Designing a minibinder for a Polynucleobacter universal stress protein

The target is a universal stress protein from Polynucleobacter: MKILVPVDGSQNSLKALKYAINLAKGLTAKSSIVVINVHDDSSFNYINQFVTYEDIKNFLIENSQKEMKPAQKLLAKSDITHSFIIEIGNISETILSIADKEKVGLIVIGSKGRSELSDILLGSVAHRITHKAKQPVLVVK

The starting minibinder is: MNAEFLRAIAALAARRARAGGDEPVELAIPLDDDGVEYFDFTGDPEEQERAARRFDELLRRLR

In silico complex, binder last:
């Protein structure tokens, strides 16, 4: 069974990953963790007239690799089978598409992402995922 | 959707909460049309029991 865990460098996304690692350890069925990092490229459409899209893409990939370092450290300490995916695009749409493509059985996400201004509301990405996913979603608050 | 897997997830979430885990969690399960049903197994024992009964009922319908 595959478990998809989106991470964005926030403490909430790492808390969700820690939860997923502990969950996978307790399951009797063999489970693996797929970590995904998605960078939104929508704001770069305006900049494209000054730099190539390939340059923007490479910059975003480098940032994704930096954001993934804590997740890599957590999973390297674990015995859980895992893989990492870096994508560029709309965040929630990409996560949902990859969840279907990878045939995951569960999505584990943090309730809030990189910068959240509200104490009591689900982040916009988590909200869209819980309402649109075909898979069960575990929200770690 | 694998009911046995979902039951194992729910049981592990409840056990972690009873062992003093700090992370409240909510399981969102997609329904047939547009709905989503939420289950919180991290409350007090009475809330966990109500969530477990609702969860078992939902899983019977999804088979």

All structures and effects on binding described here are computed, and none is measured.

In the starting design, the first template, binder loop residue Asn2 grazes target Met1, while Leu12 in the binder's first helix rests on target Leu23, Gly26 and Leu27. Is a mutant with Asn2Gln and Leu12Met predicted to bind worse? Yes, worse. Gln2 finds no stable partner, and Met12 keeps target Leu23 and Gly26 but loses Leu27. Flexible methionine may fit this patch less well than branched leucine, although either edit could be responsible. Neither is kept.

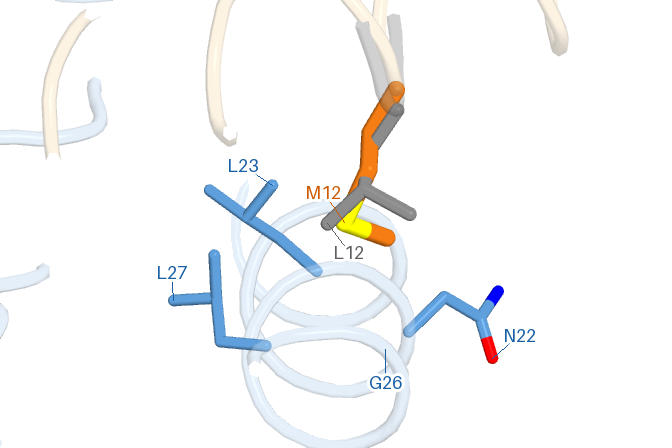
Leu12Met beside target Asn22, Leu23, Gly26 and Leu27, with the old side chain in gray, the new one in orange and target residues in blue. Throughout, dashed lines are the polar contacts of just the one model drawn; the description keeps to bonds found in a majority of the models.

Tyr38, on the binder's second strand, forms a hydrogen bond with target Thr130. Does Tyr38Ser hurt predicted binding? No, it is essentially neutral. The short serine makes no lasting contact, and binder Glu23 also slips off target Tyr19. The hydrogen bond probably adds little, perhaps because water can satisfy the same groups. The template keeps Tyr38.

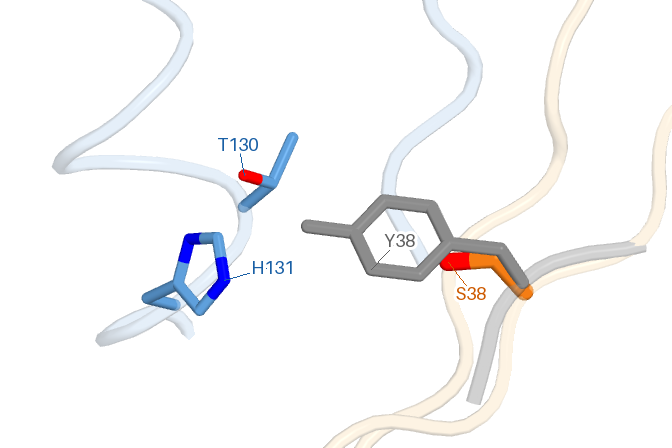
Tyr38Ser with target Thr130 and His131.

Binder loop residue Glu23 lies against target Lys15 and Tyr19. Does Glu23Asn impair modelled binding? Yes, severely, and the edit is dropped. Asn23 has no consistent contact with the target. Asparagine is shorter than glutamate and uncharged, so the loss may reflect reduced reach or the removal of a negative charge near a lysine.

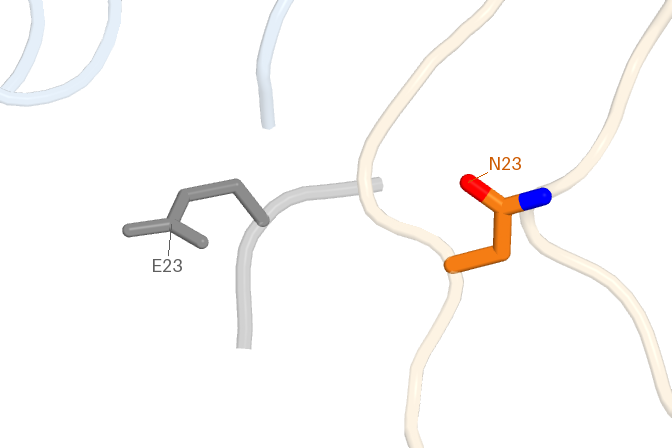
Glu23Asn, with the old binder laid onto the new pose and no target residue near enough to draw.

Binder Leu12 covers Leu23, Gly26 and Leu27 at the end of a target helix. Is Leu12Asn predicted to be harmful or helpful to the complex? Neither; it is roughly neutral, and Leu12 stays. Asn12 touches only target Leu23, so covering the whole patch seems dispensable. This position may lie at the rim of the interface, where a small polar group can remain in water.

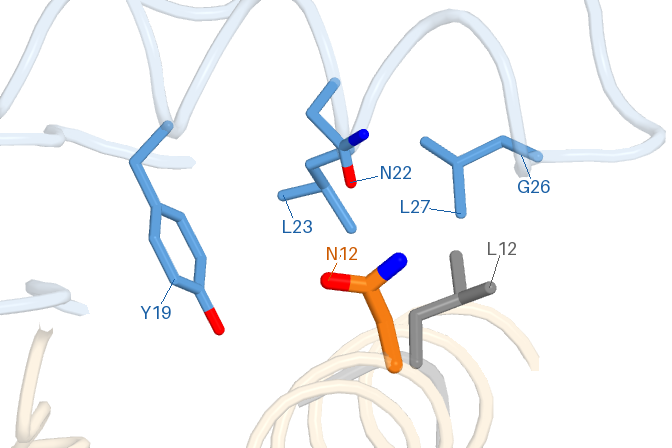
Leu12Asn with target Tyr19, Asn22, Leu23, Gly26 and Leu27.

The binder's terminal Met1 and helical Leu6 both press against target Pro136. Is the mutant carrying Met1Tyr and Leu6Phe expected to bind worse? Yes, far worse. Neither ring settles on the target, and binder Leu12 loses target Gly26 and Leu27. Rigid aromatic groups may be too bulky here and displace the helix, but the two effects cannot be separated. Both edits are discarded.

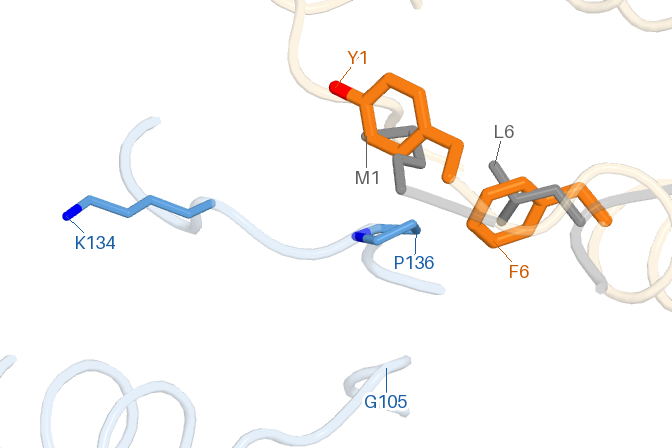
Met1Tyr and Leu6Phe with target Gly105, Lys134 and Pro136.

On the binder's first strand, Glu26 makes a backbone hydrogen bond with target Val139 and lies against Lys141, forming a salt bridge. Further along, binder Pro30 meets target Lys134 and Gln135. Do Glu26Gly and Pro30Trp together hurt computed binding? Yes, binding suffers greatly, and the template stands. The mutant cannot be placed reliably on the target, so its contacts are unknown. Glycine removes the charge and could loosen the strand, while tryptophan may not fit where proline does; either could upset the strand pairing.

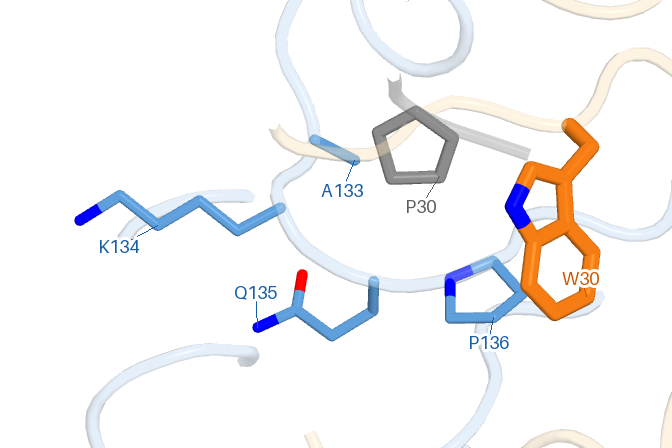
Pro30Trp, with the mutant laid onto the template's pose beside target Ala133, Lys134, Gln135 and Pro136.

Ile9 in the binder's first helix contacts target Leu23 and Leu106, and Val36 on its second strand contacts target His131. Do Ile9Leu and Val36Gln impair predicted binding? Yes, by a large margin, so neither is retained. Leu9 keeps both partners, and Gln36 keeps His131 while adding a hydrogen bond to the backbone of target Thr130. Target Pro136 gains binder Pro30 and loses Leu6. These contacts do not explain so large a drop, though altered shape at position 9 or the cost of taking a polar amide out of water might contribute.

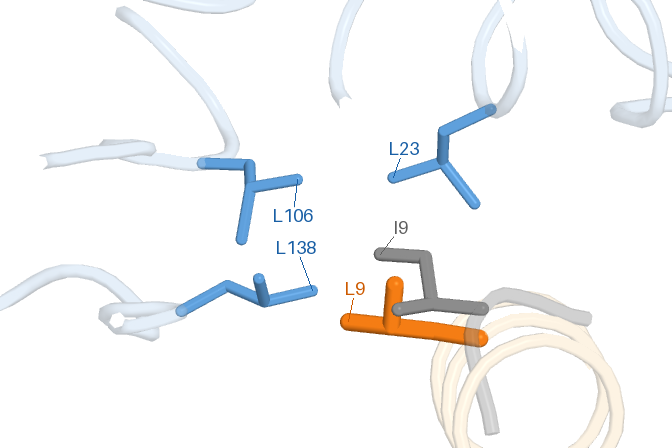
Ile9Leu with target Leu23, Leu106 and Leu138.

Pro24, in the loop before the binder's first strand, touches target Lys141 and shares a backbone hydrogen bond with it. Is Pro24Leu harmful or helpful to the modelled complex? Helpful, and this mutant becomes the template. Leu24 preserves both interactions, while binder Ile9 now also reaches target Leu27. Since the local contacts are unchanged, the benefit may come from releasing proline's constraint on the backbone and letting the binder settle more comfortably.

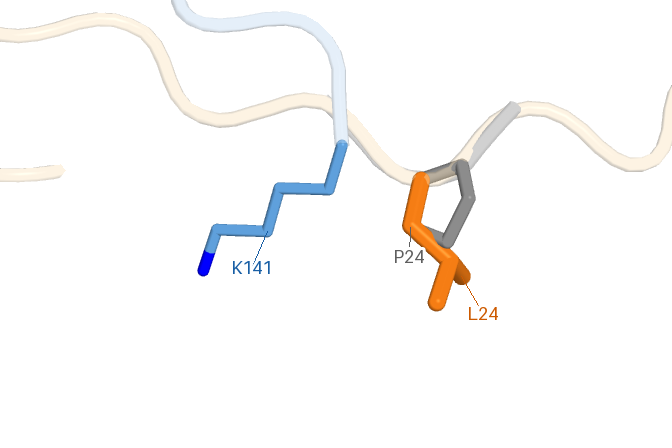
Pro24Leu with target Lys141.

In the template carrying Leu24, binder Glu23 rests on target Tyr19. Is the Glu23Ile mutant predicted to bind worse? Yes, much worse, and Glu23 remains. Ile23 touches both Lys15 and Tyr19 of the target, but binder Asn2 loses target Met1 and binder Ile9 loses target Leu27. Simply filling this site appears insufficient. Like asparagine, isoleucine lacks the negative charge that may suit the nearby lysine.

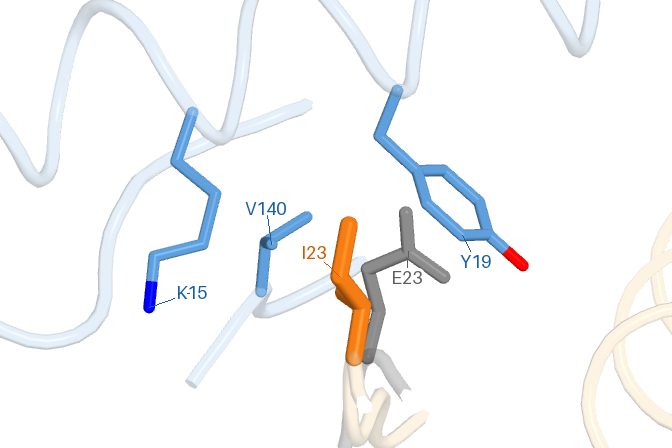
Glu23Ile with target Lys15, Tyr19 and Val140.

Arg16 in the binder's first helix leans on target Tyr19, and Val25 on its first strand nestles among target Tyr19, Leu138 and Val140. Do Arg16Met and Val25Thr hurt expected binding? Yes, binding suffers, and both are set aside. Met16 keeps Tyr19 and adds target Asn22, but Thr25 loses Leu138, and binder Glu26 no longer lies against target Lys141. Threonine puts a hydroxyl into a largely nonpolar site, a plausible cost, although losing the arginine may matter too.

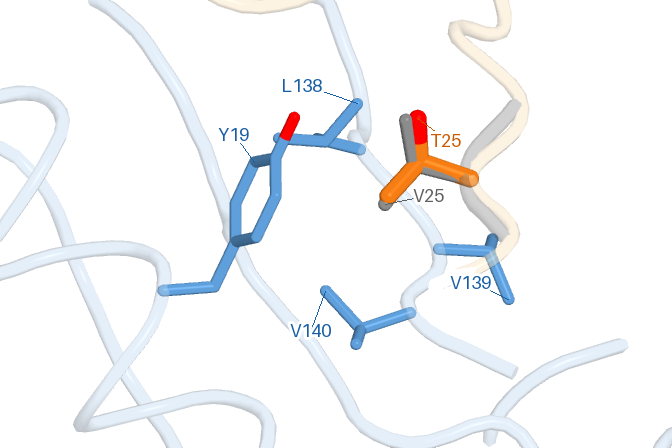
Val25Thr with target Tyr19, Leu138, Val139 and Val140.

Ala13, in the binder's first helix, only brushes target Tyr19. Does Ala13Leu impair computed binding? Yes, it does, so alanine stays. Leu13 gains contact with target Tyr19 and Leu138, yet packing is lost between binder Ile9 and target Leu106, binder Glu26 and target Lys141, and binder Ala28 and target Val137. The larger side chain probably acts as a wedge, making its own contacts at the expense of others.

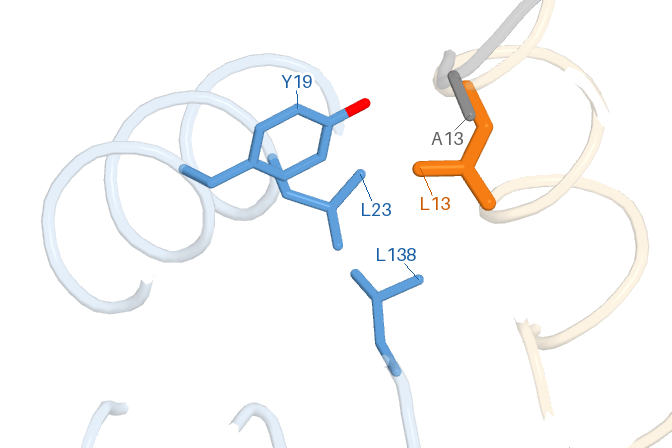
Ala13Leu with target Tyr19, Leu23 and Leu138.

Ala19, later in the same binder helix, has no regular partner on the target. Is Ala19Glu expected to harm or help the complex? Neither; the mutant is about level with the template and is not adopted. Glu19 also stays clear of the target, and its charge presumably faces water.

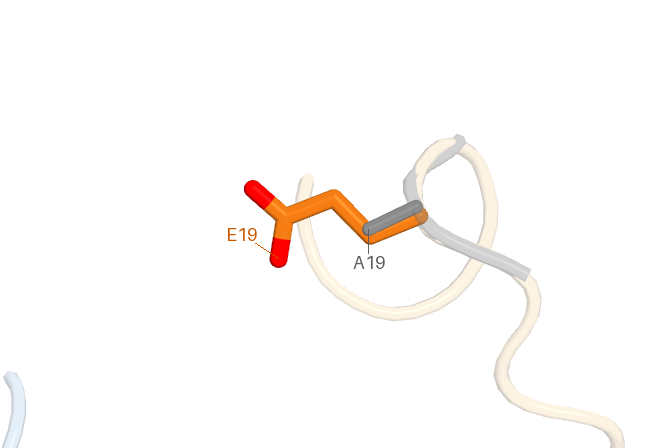
Ala19Glu, with no target residue close enough to be shown.

Phe5, early in the binder's first helix, sits against target Met1, Leu27 and Leu106. Is the Phe5Lys mutant modelled as binding worse? Yes, worse, and it is dropped. Lys5 holds none of those contacts. Binder Ile9 picks up target Met1 and binder Tyr38 settles against target Thr130, but binder Asn2 and Ile29 lose target Met1 and Pro136, respectively. A charged, flexible chain is probably a poor substitute for a broad ring on this hydrophobic patch.

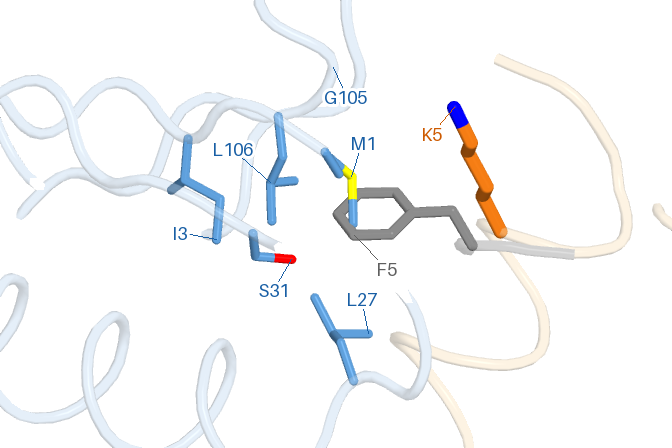
Phe5Lys with target Met1, Ile3, Leu27, Ser31, Gly105 and Leu106.

Binder Glu23 still contacts target Tyr19, now with leucine instead of proline next to it in the loop. Does Glu23Asn hurt predicted binding in this setting? Yes, binding suffers, though the drop is less marked than on the starting design. Asn23 touches target Tyr19 and Val140, while binder Ile9 loses target Leu27. Asparagine can reach the target here and still does worse, which points toward charge as the useful feature. The template keeps its glutamate.

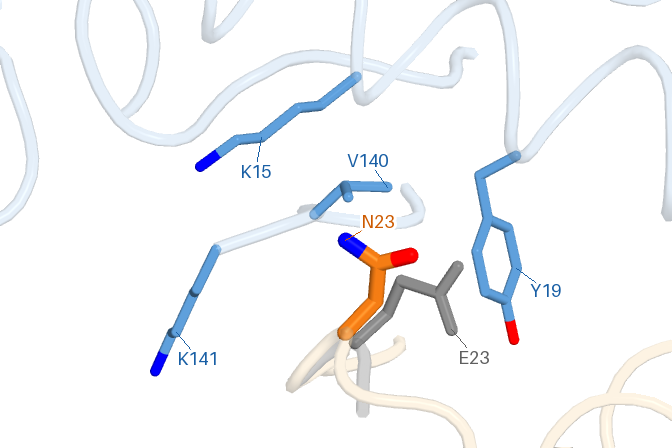
Glu23Asn with target Lys15, Tyr19, Val140 and Lys141.

The ring of binder Phe5 spans target Met1, Leu27 and Leu106. Does Phe5Leu impair modelled binding? Yes, binding is impaired, and Phe5 is retained. Leu5 reaches the first two but misses Leu106. Binder Asn2, Ile9 and Ile29 also lose target Met1, Leu27 and Pro136, respectively. Taken with the lysine result, this suggests that the patch needs the size or flat shape of phenylalanine as well as its hydrophobicity.

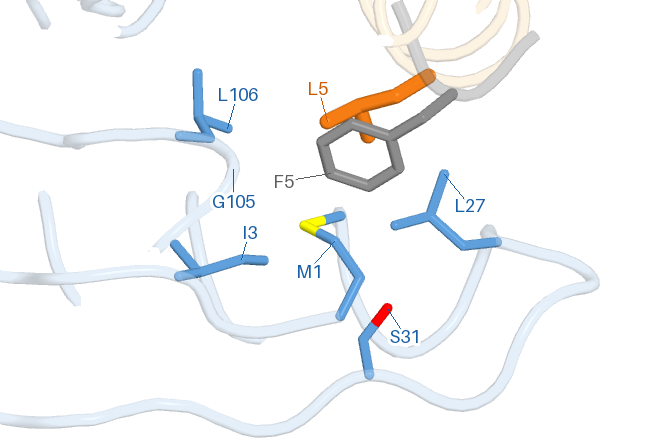
Phe5Leu with target Met1, Ile3, Leu27, Ser31, Gly105 and Leu106.

Binder Leu12 continues to meet target Leu23, Gly26 and Leu27. Is Leu12Met alone harmful or helpful to the predicted complex? Harmful, so the template is unchanged. Met12 loses target Leu27, and binder Ile9 trades that same residue for target Leu138. Because asparagine is tolerated at position 12 of the starting design with fewer contacts, the lost contact there is an incomplete explanation. Methionine's longer chain may instead disturb the packing nearby.

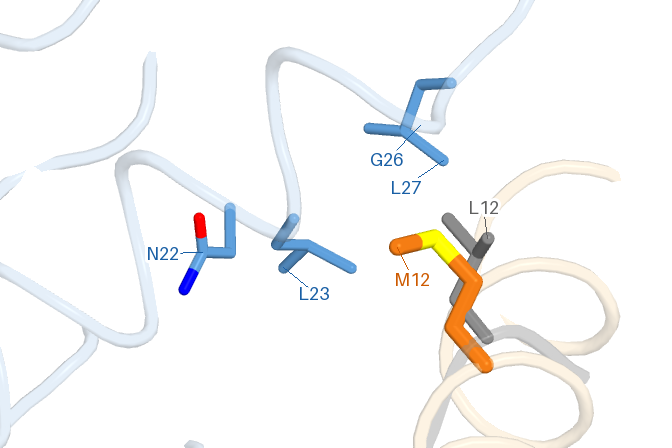
Leu12Met with target Asn22, Leu23, Gly26 and Leu27.

Along the binder's first helix, Ile9 touches target Leu23, Leu27 and Leu106, and Arg16 touches target Tyr19. Is a mutant with Ile9Leu and Arg16Met expected to bind worse? Yes, worse, and neither edit is carried forward. Leu9 loses Leu27, while Met16 keeps Tyr19 and adds target Asn22. Binder Asn2 and Ala28 lose their packing against target Met1 and Val137, respectively. Isoleucine's branch near the backbone may fit better than leucine's, but neither edit is tested alone, so the cause is uncertain.

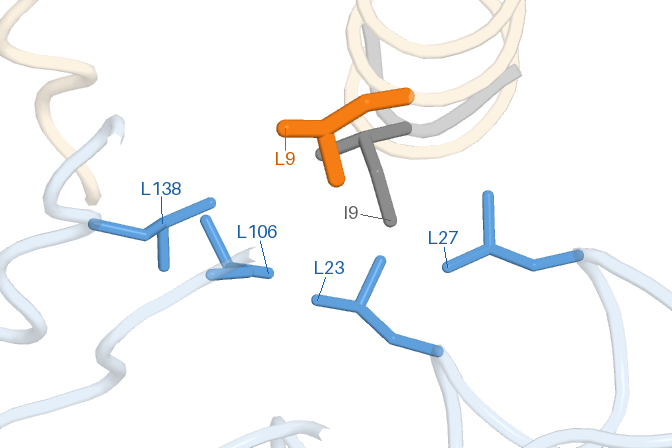
Ile9Leu with target Leu23, Leu27, Leu106 and Leu138.

Val36 on the binder's second strand contacts target His131, while the binder's terminal Arg63 has no stable contact. Do Val36Ile and Arg63Gln hurt predicted binding? No, they help, and both are kept. Ile36 spans target Thr130 and His131, and Gln63 remains free. Binder Phe5 gains target Gly105 and binder Tyr38 lies against Thr130, while binder Ala28 gives up packing with target Thr130 and Val137. Isoleucine's extra carbon may fill space beside the target helix, though a contribution from Arg63Gln cannot be excluded.

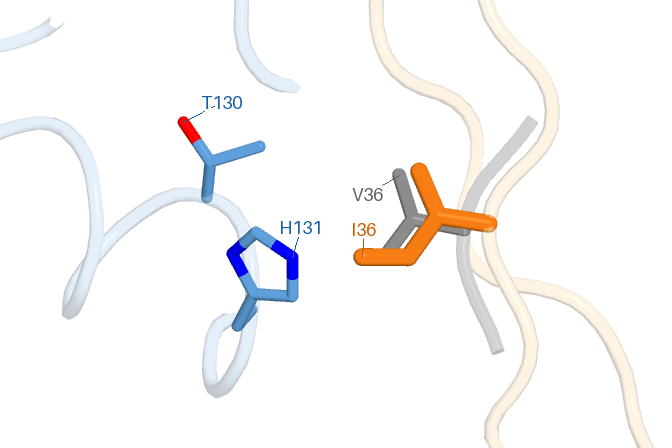
Val36Ile with target Thr130 and His131.

The best design overall carries Pro24Leu, Val36Ile and Arg63Gln. It is predicted to bind far better than the starting design, and its interface is modelled with confidence. Its sequence is: MNAEFLRAIAALAARRARAGGDELVELAIPLDDDGIEYFDFTGDPEEQERAARRFDELLRRLQ

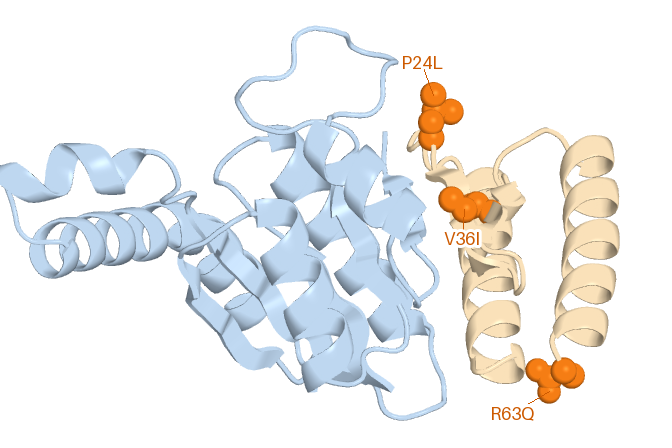
The whole final complex, with the target in pale blue, the binder in pale orange and the side chains that differ from the start as orange spheres.

For this target, the predictions favor a binder that combines strand pairing with a hydrophobic helix face. Binder residues 24, 26 and 28 form backbone hydrogen bonds with target Lys141, Val139 and Val137, supported by the Glu26 salt bridge and nonpolar Val25. Leading into that strand, position 23 does best with glutamate, probably for its charge, and position 24 prefers leucine to proline.

On the binder's helix, the predictions favor aromatic Phe5 against target Met1, Leu27 and Leu106, with a small residue at position 13. Binder Ile9 and Leu12 complete that face, and binder Met1 and Leu6 cover target Pro136. Isoleucine at binder position 36 appears to suit target Thr130 and His131, although the evidence comes from paired edits. Binder positions 12, 19 and 38 tolerate asparagine, glutamate and serine, respectively.

The predictions argue against neutralizing binder Glu23, replacing the Phe5 ring, enlarging Ala13 or placing methionine at position 12. With less certainty about the individual edits, they also disfavor aromatics at 1 and 6, glycine at 26 with tryptophan at 30, leucine at 9, methionine at 16, and polar side chains at 25 or 36. An added contact is not enough in itself, since several mutants gain one and are still predicted to bind worse.